# Side-chain changes in a minibinder against a DUF1893 protein

The target was a DUF1893 domain-containing protein from Tissierellia; the sequence used may represent one domain of it.

Target sequence: MKDLILAKDHLLEHQLNFVLVRDNQVLKTSKDRGIRPILNAYRDNSLNFKDSCLADRVIGKAAAMFLISGGIKSLYTDLISDVAYELLRARGIQVEYGEKVPNILNQEGNDLCPMEKLSSDARDLEDLIEKIEIFLGINTRKECIS

Starting binder, 65 residues: QSALEEAEYWFKRYNRMAYKAGSPDGERYYRLWAYRYRLIYRYLEGELSDEEFRRRIRSVERELQ

The predicted pose of the binder on its target:
């Protein structure tokens, strides 16, 4: 409860897009949009989501899968998709949100957010990570032939 | 109540505007307005003292100048 309030208030007060809190301490923040802050925190060997509270602006299915795998305790978000909410609640994760929507759309409002498309096609978390990293260009760098 | 509902309504509306913003400056502007209504909500809910509310509201208003 206290850590979730700290994460939410810190996110909102400082106009951030990502805040991770554990044991009354802000562990990480970011102003980066989209999935990158969650992916980066998930991949950070010195940092994890276990027993932590997160505040983030938009949570879709992809984000939810990372948070569940990382053992997140609770989260706040301005906007969450129906499927992300159901996945998190099925795992007993406390979720506070501003708005819940059927689907998270792109900025133009005329199509699904790219992360929603990738997550709908993913078979499991490892498949999802691969798809996201290809989309973002991360694994392409690792697989360079030249 | 009606005042709480109005504060919550504008908080959500400004967050949507921030999501749709076409520039970093526009996004920040809408985030500050959303935070202003978040503070109003917390004050109306009784979470913030008069002094704390005025202090935080003044800080947001300076950022909006």
């Amino acid at each position: 409860m206290k850590d979730l309030i700290l994460a939410k208030d810190h996110l909102l007060e400082h106009q951030l897009n990502f805040v991770l809190v554990r044991d009354n301490q802000v562990l990480k923040t970011s102003k980066d949009r989209g999935i990158r802050p969650i992916l980066n925190a998930y991949r950070d060997n010195s940092l994890n989501f276990k027993d932590s509270c997160l505040a983030d602006r938009v949570i879709g299915k992809a984000a939810a899968m990372f948070l569940i795998s990382g053992g997140i305790k609770s989260l706040y978000t301005d906007l969450i998709s129906d499927v992300a909410y159901e996945l998190l609640r099925a795992r007993g994760i406390q979720v506070e949100y501003g708005e819940k929507v059927p689907n998270i759309l792109n900025q133009e409002g005329n199509d699904l957010c790219p992360m929603e498309k990738l997550s709908s096609d993913a078979r499991d978390l490892e498949d999802l990570i691969e798809k996201i990293e290809i989309f973002l260009g991360i694994n392409t760098r690792k697989e360079c032939i030249s | 109540q009606s005042a709480l509902e109005e504060a919550e309504y504008w908080f959500k509306r400004y967050n949507r505007m921030a999501y749709k913003a076409g520039s970093p400056d526009g996004e920040r502007y809408y985030r500050l307005w959303a935070y202003r209504y978040r503070l109003i909500y917390r004050y109306l809910e009784g979470e913030l003292s008069d002094e704390e509310f005025r202090r935080r509201i003044r800080s947001v208003e300076r950022e909006l100048q």

The target site included helical residues K8, D9, L12 and E13, strand residues such as N17, L79 and E99, and loop residues such as Q15, R33, R57, V58, D78 and Q107. All structures and outcomes were computed, so each verdict reflects a modelled interface and no laboratory measurement.

Each mutant was built on the running best and compared with it. Residues belong to the binder unless marked as the target's. The starting design could not be placed reliably on the target, so its side chains had no assignable partners.

## Positions along the binder helices

Mutant 1 combined Y19L in helix 1 with R31F in helix 2, replacing a tyrosine and an arginine with purely hydrophobic residues. It underperformed the starting design in silico. Its placement remained uncertain, and no contact could explain the decline.

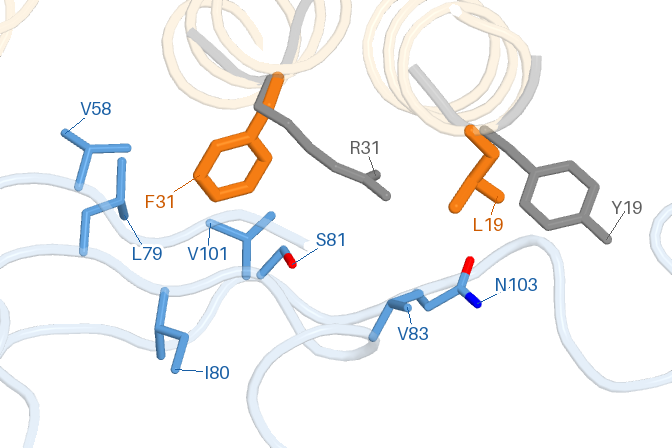
Y19L and R31F near target V58, L79 and V101, with the binders superposed, old side chains in gray, new ones in orange and target residues in blue. Throughout, dashed lines are the polar contacts of just the one model drawn; a bond that most other predictions lack is treated as absent in the text.

Mutant 2 put the β-branched residues of N15T and Y19I into helix 1 and reversed a charge in helix 2 with E27K. The calculation disfavored it, again without settling on a binding mode. β-Branched residues generally suit helices poorly, which may have contributed.

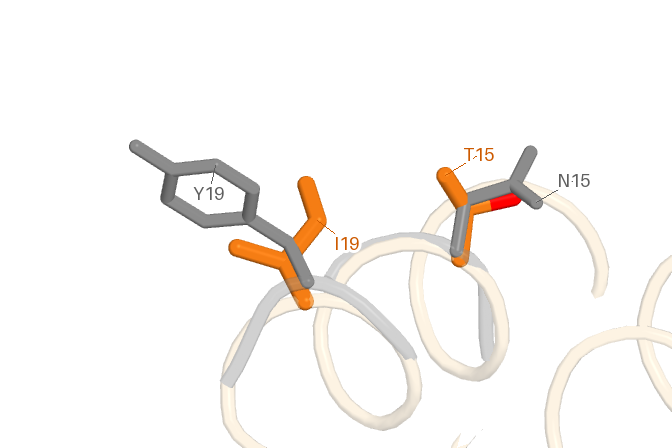
N15T and Y19I with the binders superposed and no target residue near enough to draw.

Mutant 3 carried F11L, R31Q and L32H, removing an aromatic ring, a positive charge and an aliphatic side chain. Predicted binding was reduced. No dependable contacts emerged to account for this.

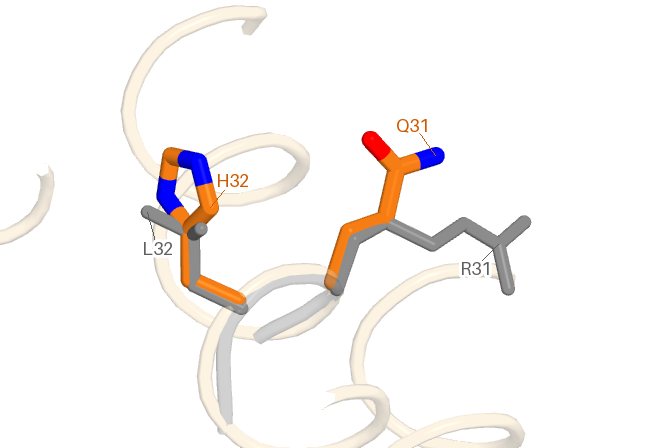
R31Q and L32H with the binders superposed and no target residue in range.

Mutant 4 joined R31K and R38Y in helix 2 to a charge reversal in helix 3, R56E. Together the mutations were expected to hurt. The complex stayed poorly defined, and their effects could not be separated.

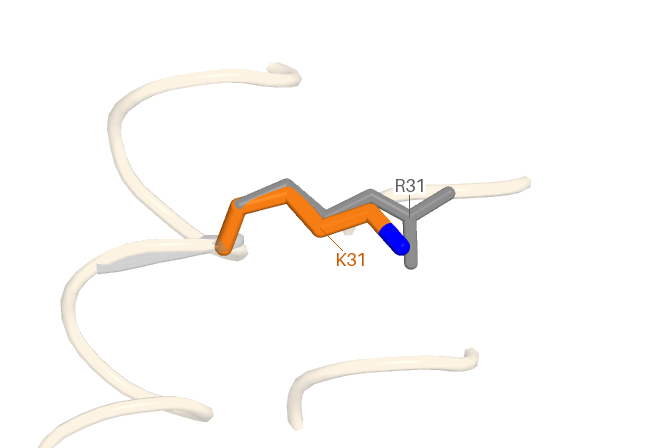
R31K with the binders superposed and no target residue close enough to show.

In mutant 5, N15D added an acid and R31Y exchanged a base for an aromatic ring. This more negative binder was disfavored by the calculation. Without a credible placement, the result could not be tied to any target charge.

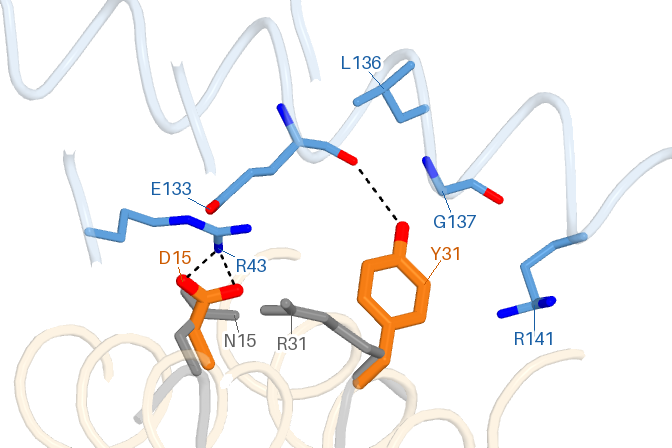
N15D and R31Y with the binders superposed, shown with target R43, E133, L136 and R141.

Mutant 6 paired K12S with Y19L, making two helix 1 side chains smaller. It underperformed in silico and had no reliable orientation. Every mutant so far lacking Y19 had fallen behind, though each also carried other mutations.

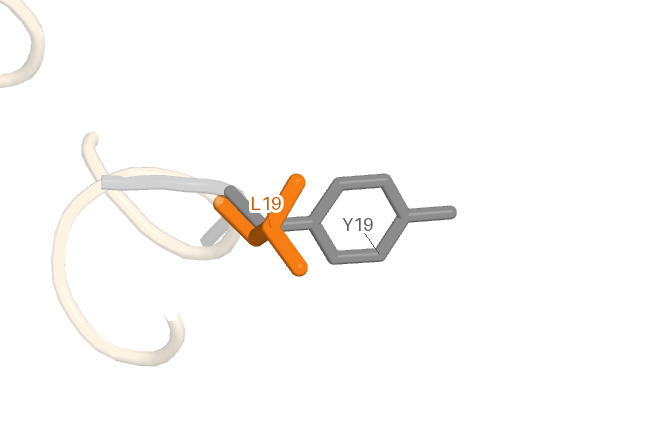
Y19L with the binders superposed and no target residue within drawing distance.

Mutant 7 replaced two arginines with short, neutral residues through R16N and R31A. Predicted binding declined. The model again offered no firm interface from which to infer a cause.

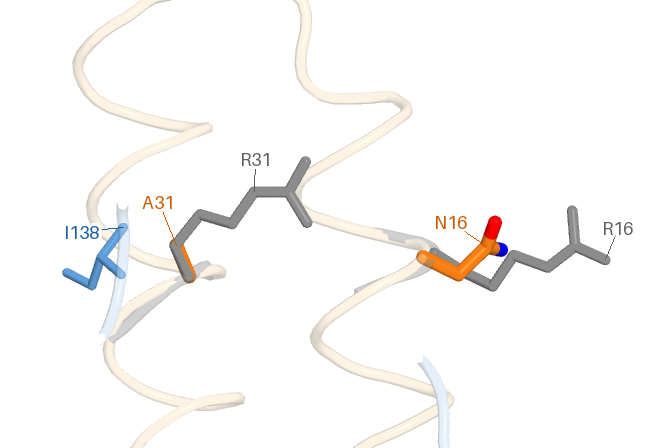
R16N and R31A with the binders superposed, shown with target I138.

Mutant 8 changed neighbors in helix 1, F11L and K12N. The calculation disfavored the pair, and the position of the binder was unresolved. The starting design remained the running best.

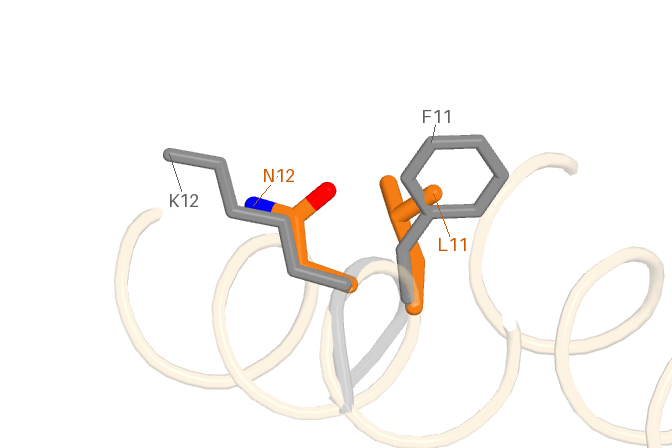
F11L and K12N with the binders superposed and no target residue nearby.

Mutant 9 combined Y37N in helix 2 with E63K near the end of helix 3; neither original residue had a known partner. It outperformed the starting design in silico by a large margin and became the running best, with a defined position on the target. N37 made no persistent target contact, and K63 only grazed target Q15, so their own contacts did not explain the gain. Altered helix packing or a more positive net charge may have let other residues engage.

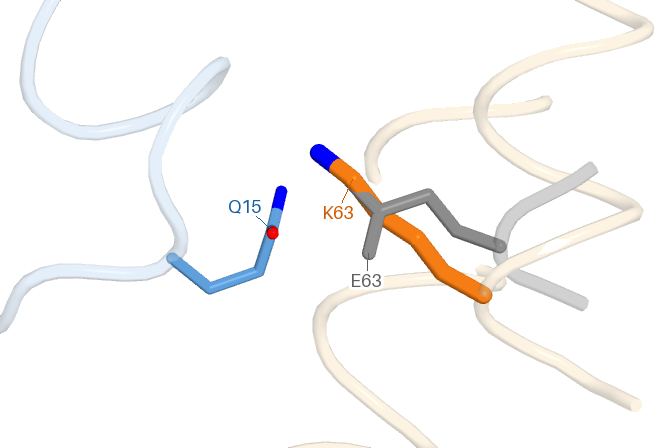
E63K shown with target Q15.

## The surface from target L12 to the Q107 loop

Mutant 10 carried F11M and K20H. F11 had rested against target L12, while K20 had only brushed target Q107. Predicted binding was reduced. H20 formed a hydrogen bond to the backbone of target Q107, but M11 had no stable partner and the binder shifted. A flexible methionine may have supported the contact with target L12 less well than a rigid phenyl ring.

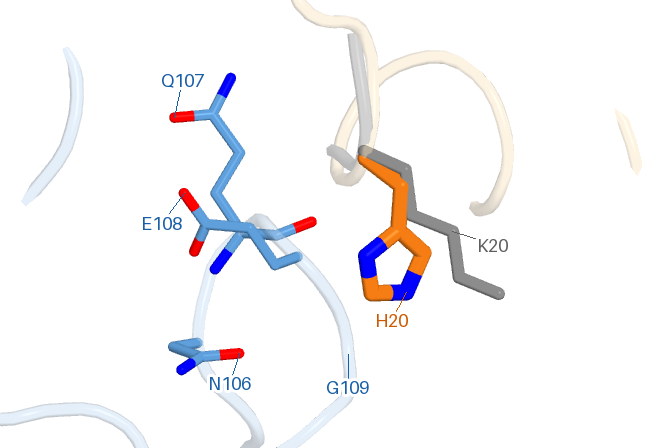
K20H shown with target N106, Q107, E108 and G109.

Mutant 11 combined F11W, E27D and R31K. F11 had contacted target L12, and E27 had formed a salt bridge with target R33 and a hydrogen bond with target N17. R31 had lain against target Q15 and the like-charged R57 while pairing with target D78. The calculation strongly disfavored the mutant, which could no longer be placed with confidence. Although each mutation kept the chemical class, tryptophan may have been too bulky, or aspartate too short to reach target R33.

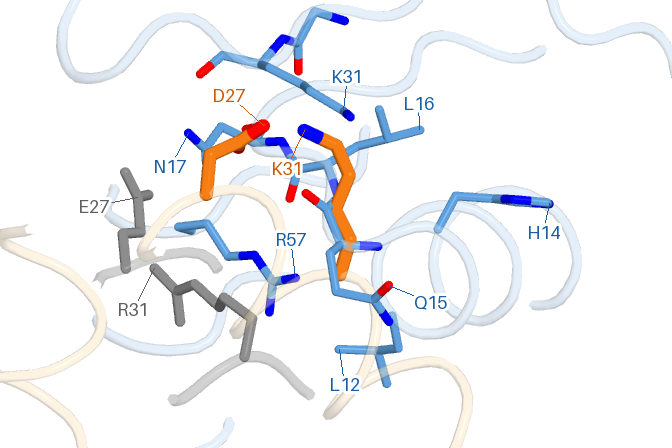
E27D and R31K overlaid on the parent complex, with target Q15, N17 and R57 among the residues drawn.

Mutant 12 contained F11W, K12G and R16T. Besides the contact of F11 with target L12, these positions had engaged target E99, K12 by packing and R16 by a salt bridge. Predicted binding fell sharply, and the defined binding mode was lost. F11W was shared with the preceding mutant, casting suspicion on the larger ring. However, glycine could also have loosened the helix, and threonine could not supply the charge that complemented target E99.

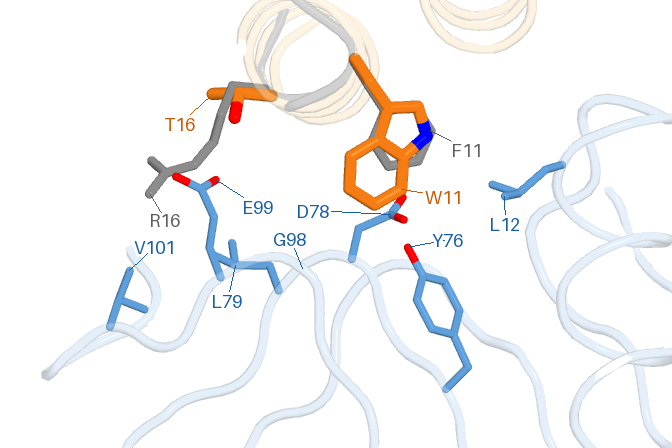
F11W and R16T overlaid on the parent complex, shown with target L12, D78, L79 and E99.

Mutant 13 introduced Y35W and R38H in helix 2. Y35 had packed against target L12 and E13; R38 had touched target L12 and formed a salt bridge with target D9, close to the positive target K8. The mutant underperformed in silico. W35 kept the same partners, and H38 retained target L12 while hydrogen-bonding to target D9. Farther away, the backbone of Y19 lost a hydrogen bond to target R33, suggesting that the new rings subtly changed how the binder sat.

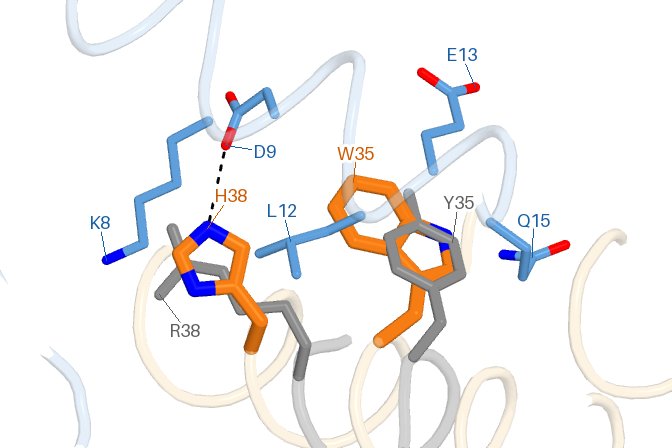
Y35W and R38H shown with target K8, D9, L12, E13 and Q15.

Mutant 14 brought together K20R, R31K and R38Y. K20 had been in marginal contact with target Q107, R31 had paired with target D78, and R38 had paired with target D9 beside target K8. Predicted binding improved, and all three mutations entered the running best.

R20 donated a hydrogen bond to the backbone of target E108. K31 gave up the salt bridge but hydrogen-bonded to target N17, staying against target Q15 and R57. Y38 packed on target K8 and L12 and hydrogen-bonded to target D9. Tyrosine plausibly suited this mixed patch by removing charge repulsion while providing more packing surface than histidine, although no mutation was isolated. R31K and R38Y had also appeared in the disfavored mutant 4, so their value probably depended on the surrounding sequence.

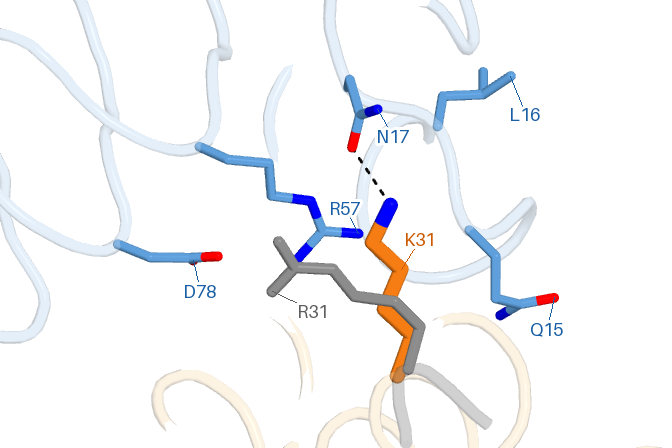
R31K shown with target Q15, L16, N17, R57 and D78.

Mutant 15 carried S2T and K12L. S2, near the N terminus, had no lasting target contact, and K12 had packed against target E99. The calculation favored the pair, which was carried forward. T2 stayed off the interface, whereas the new leucine touched target G98 as well as E99. Leucine was the likelier contributor: it favors helices and offers more nonpolar surface than the serine, asparagine or glycine tried there earlier.

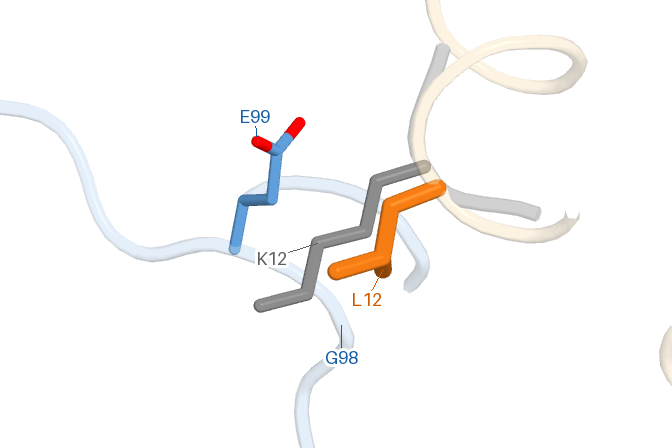
K12L shown with target G98 and E99.

## The patches at target V58 and Q15, and the binder periphery

Mutant 16 combined Y19N, E27S and L32F. Y19 had packed on target V58 and I145, with hydrogen bonds to target R33 and the backbone of target L105. E27 had paired with target R33, and L32 had leaned on target Q15. The mutant underperformed heavily in silico.

F32 still met target Q15, but N19 scarcely reached target D78 and S27 had no consistent partner. Contacts also disappeared between N15 and target D78, R20 and target E108, and K31 and target N17. Removing an aromatic anchor and a salt bridge together probably loosened the wider interface.

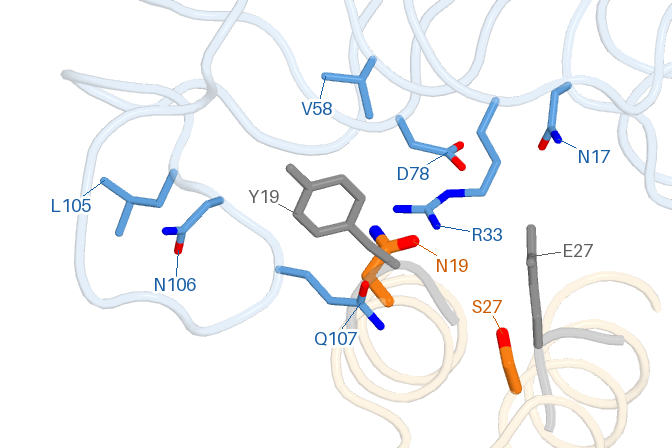
Y19N and E27S shown with target N17, R33, V58, D78 and L105.

Mutant 17 introduced A3P and E6R at the start of helix 1 and L39V in helix 2. None of the original residues had a sustained target contact. The set was expected to help, and it became the running best. The new residues also stayed clear of the target, but Y19 gained packing against target L79. Any benefit was presumably indirect, perhaps through helix geometry or net charge; proline is usually tolerated in a helix's first turn.

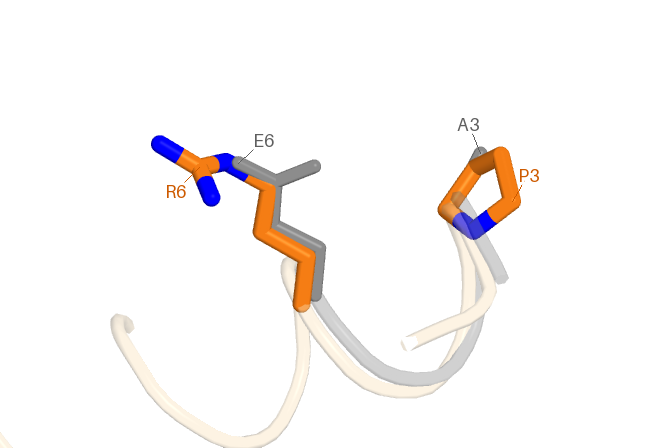
A3P and E6R, with no target residue close enough to draw.

Mutant 18 paired Y19W with R42K. Y19 had sat against target V58 and L79, and R42 had formed a salt bridge with target D9. Predicted binding was greatly reduced, and no trustworthy placement remained. The indole may not have fitted where tyrosine did, in keeping with the poor showing of every mutant that replaced Y19. Lysine may also have paired less effectively with target D9 than arginine's broad guanidinium group.

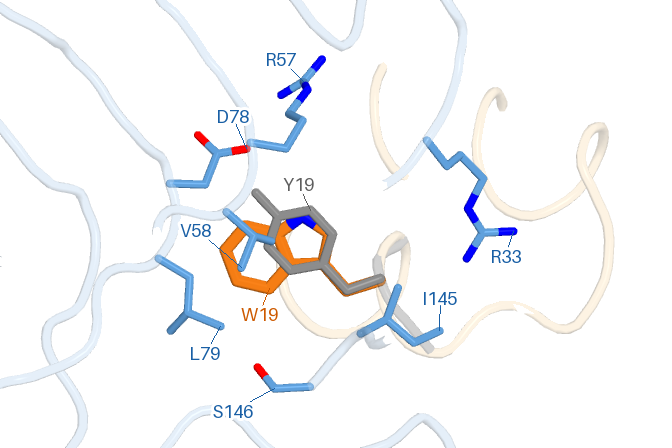
Y19W overlaid on the parent complex, shown with target R33, V58, D78 and L79.

Mutant 19 carried A21I, L32Q and Y35F. The backbone of A21, in the loop after helix 1, had hydrogen-bonded to target Q107; L32 had packed on target Q15, and Y35 on target L12 and E13. The calculation disfavored the combination by a wide margin.

F35 kept its partners, Q32 added a hydrogen bond to target Q15, and R20 gained a salt bridge with target E99. However, I21 lost hold of the target, as did N15 at target D78 and Y19 at target L79, and K31 lost its bond to target N17. The branched isoleucine may have distorted the loop and displaced these contacts, at a cost the new polar interactions did not offset.

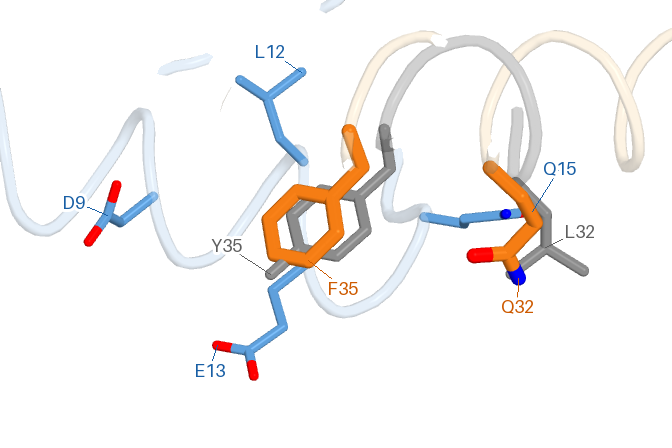
L32Q and Y35F shown with target D9, L12, E13 and Q15.

## The assembled interface

The best design overall was mutant 17, which far outperformed the starting design in silico and had a confidently predicted interface. It carried S2T, A3P, E6R, K12L, K20R, R31K, Y37N, R38Y, L39V and E63K.

Final sequence: QTPLERAEYWFLRYNRMAYRAGSPDGERYYKLWAYRNYVIYRYLEGELSDEEFRRRIRSVERKLQ

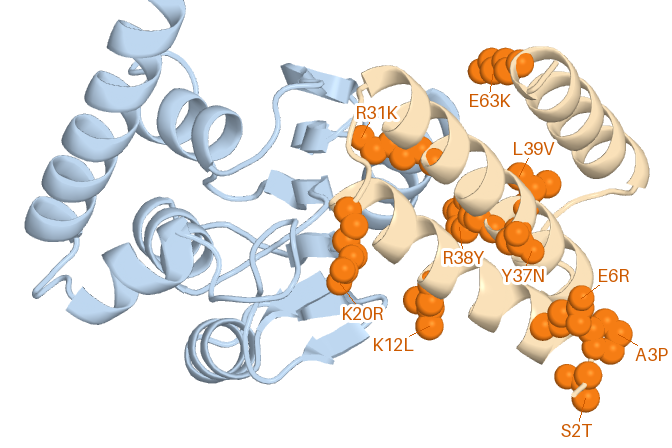
The final complex, with the target in pale blue, the binder in pale orange and side chains differing from the start as orange spheres.

The predictions favored aromatic packing on the target's exposed hydrophobic residues: F11, Y35 and Y38 around target L12, and Y19 against target V58 and L79. Leucines at positions 12 and 32 covered target G98 and Q15. Complementary charges surrounded this packing, with R16 at target E99, E27 at target R33, and R42 and R56 at target D9. Hydrogen bonds linked Y38 to target D9, K31 to target N17, R20 to the target E108 backbone, and the A21 backbone to target Q107, while N15 rested on target D78.

Because mutations were always tested in groups, the cautions are inferences. The calculations disfavored mutants that replaced F11 or Y19, put tryptophan at the aromatic positions, shortened or reversed the acid at 27, removed the charge at 16, or placed a bulky branched residue at 21. They favored designs that kept these contacts together, and an added hydrogen bond or salt bridge did not improve predicted binding when existing packing was lost.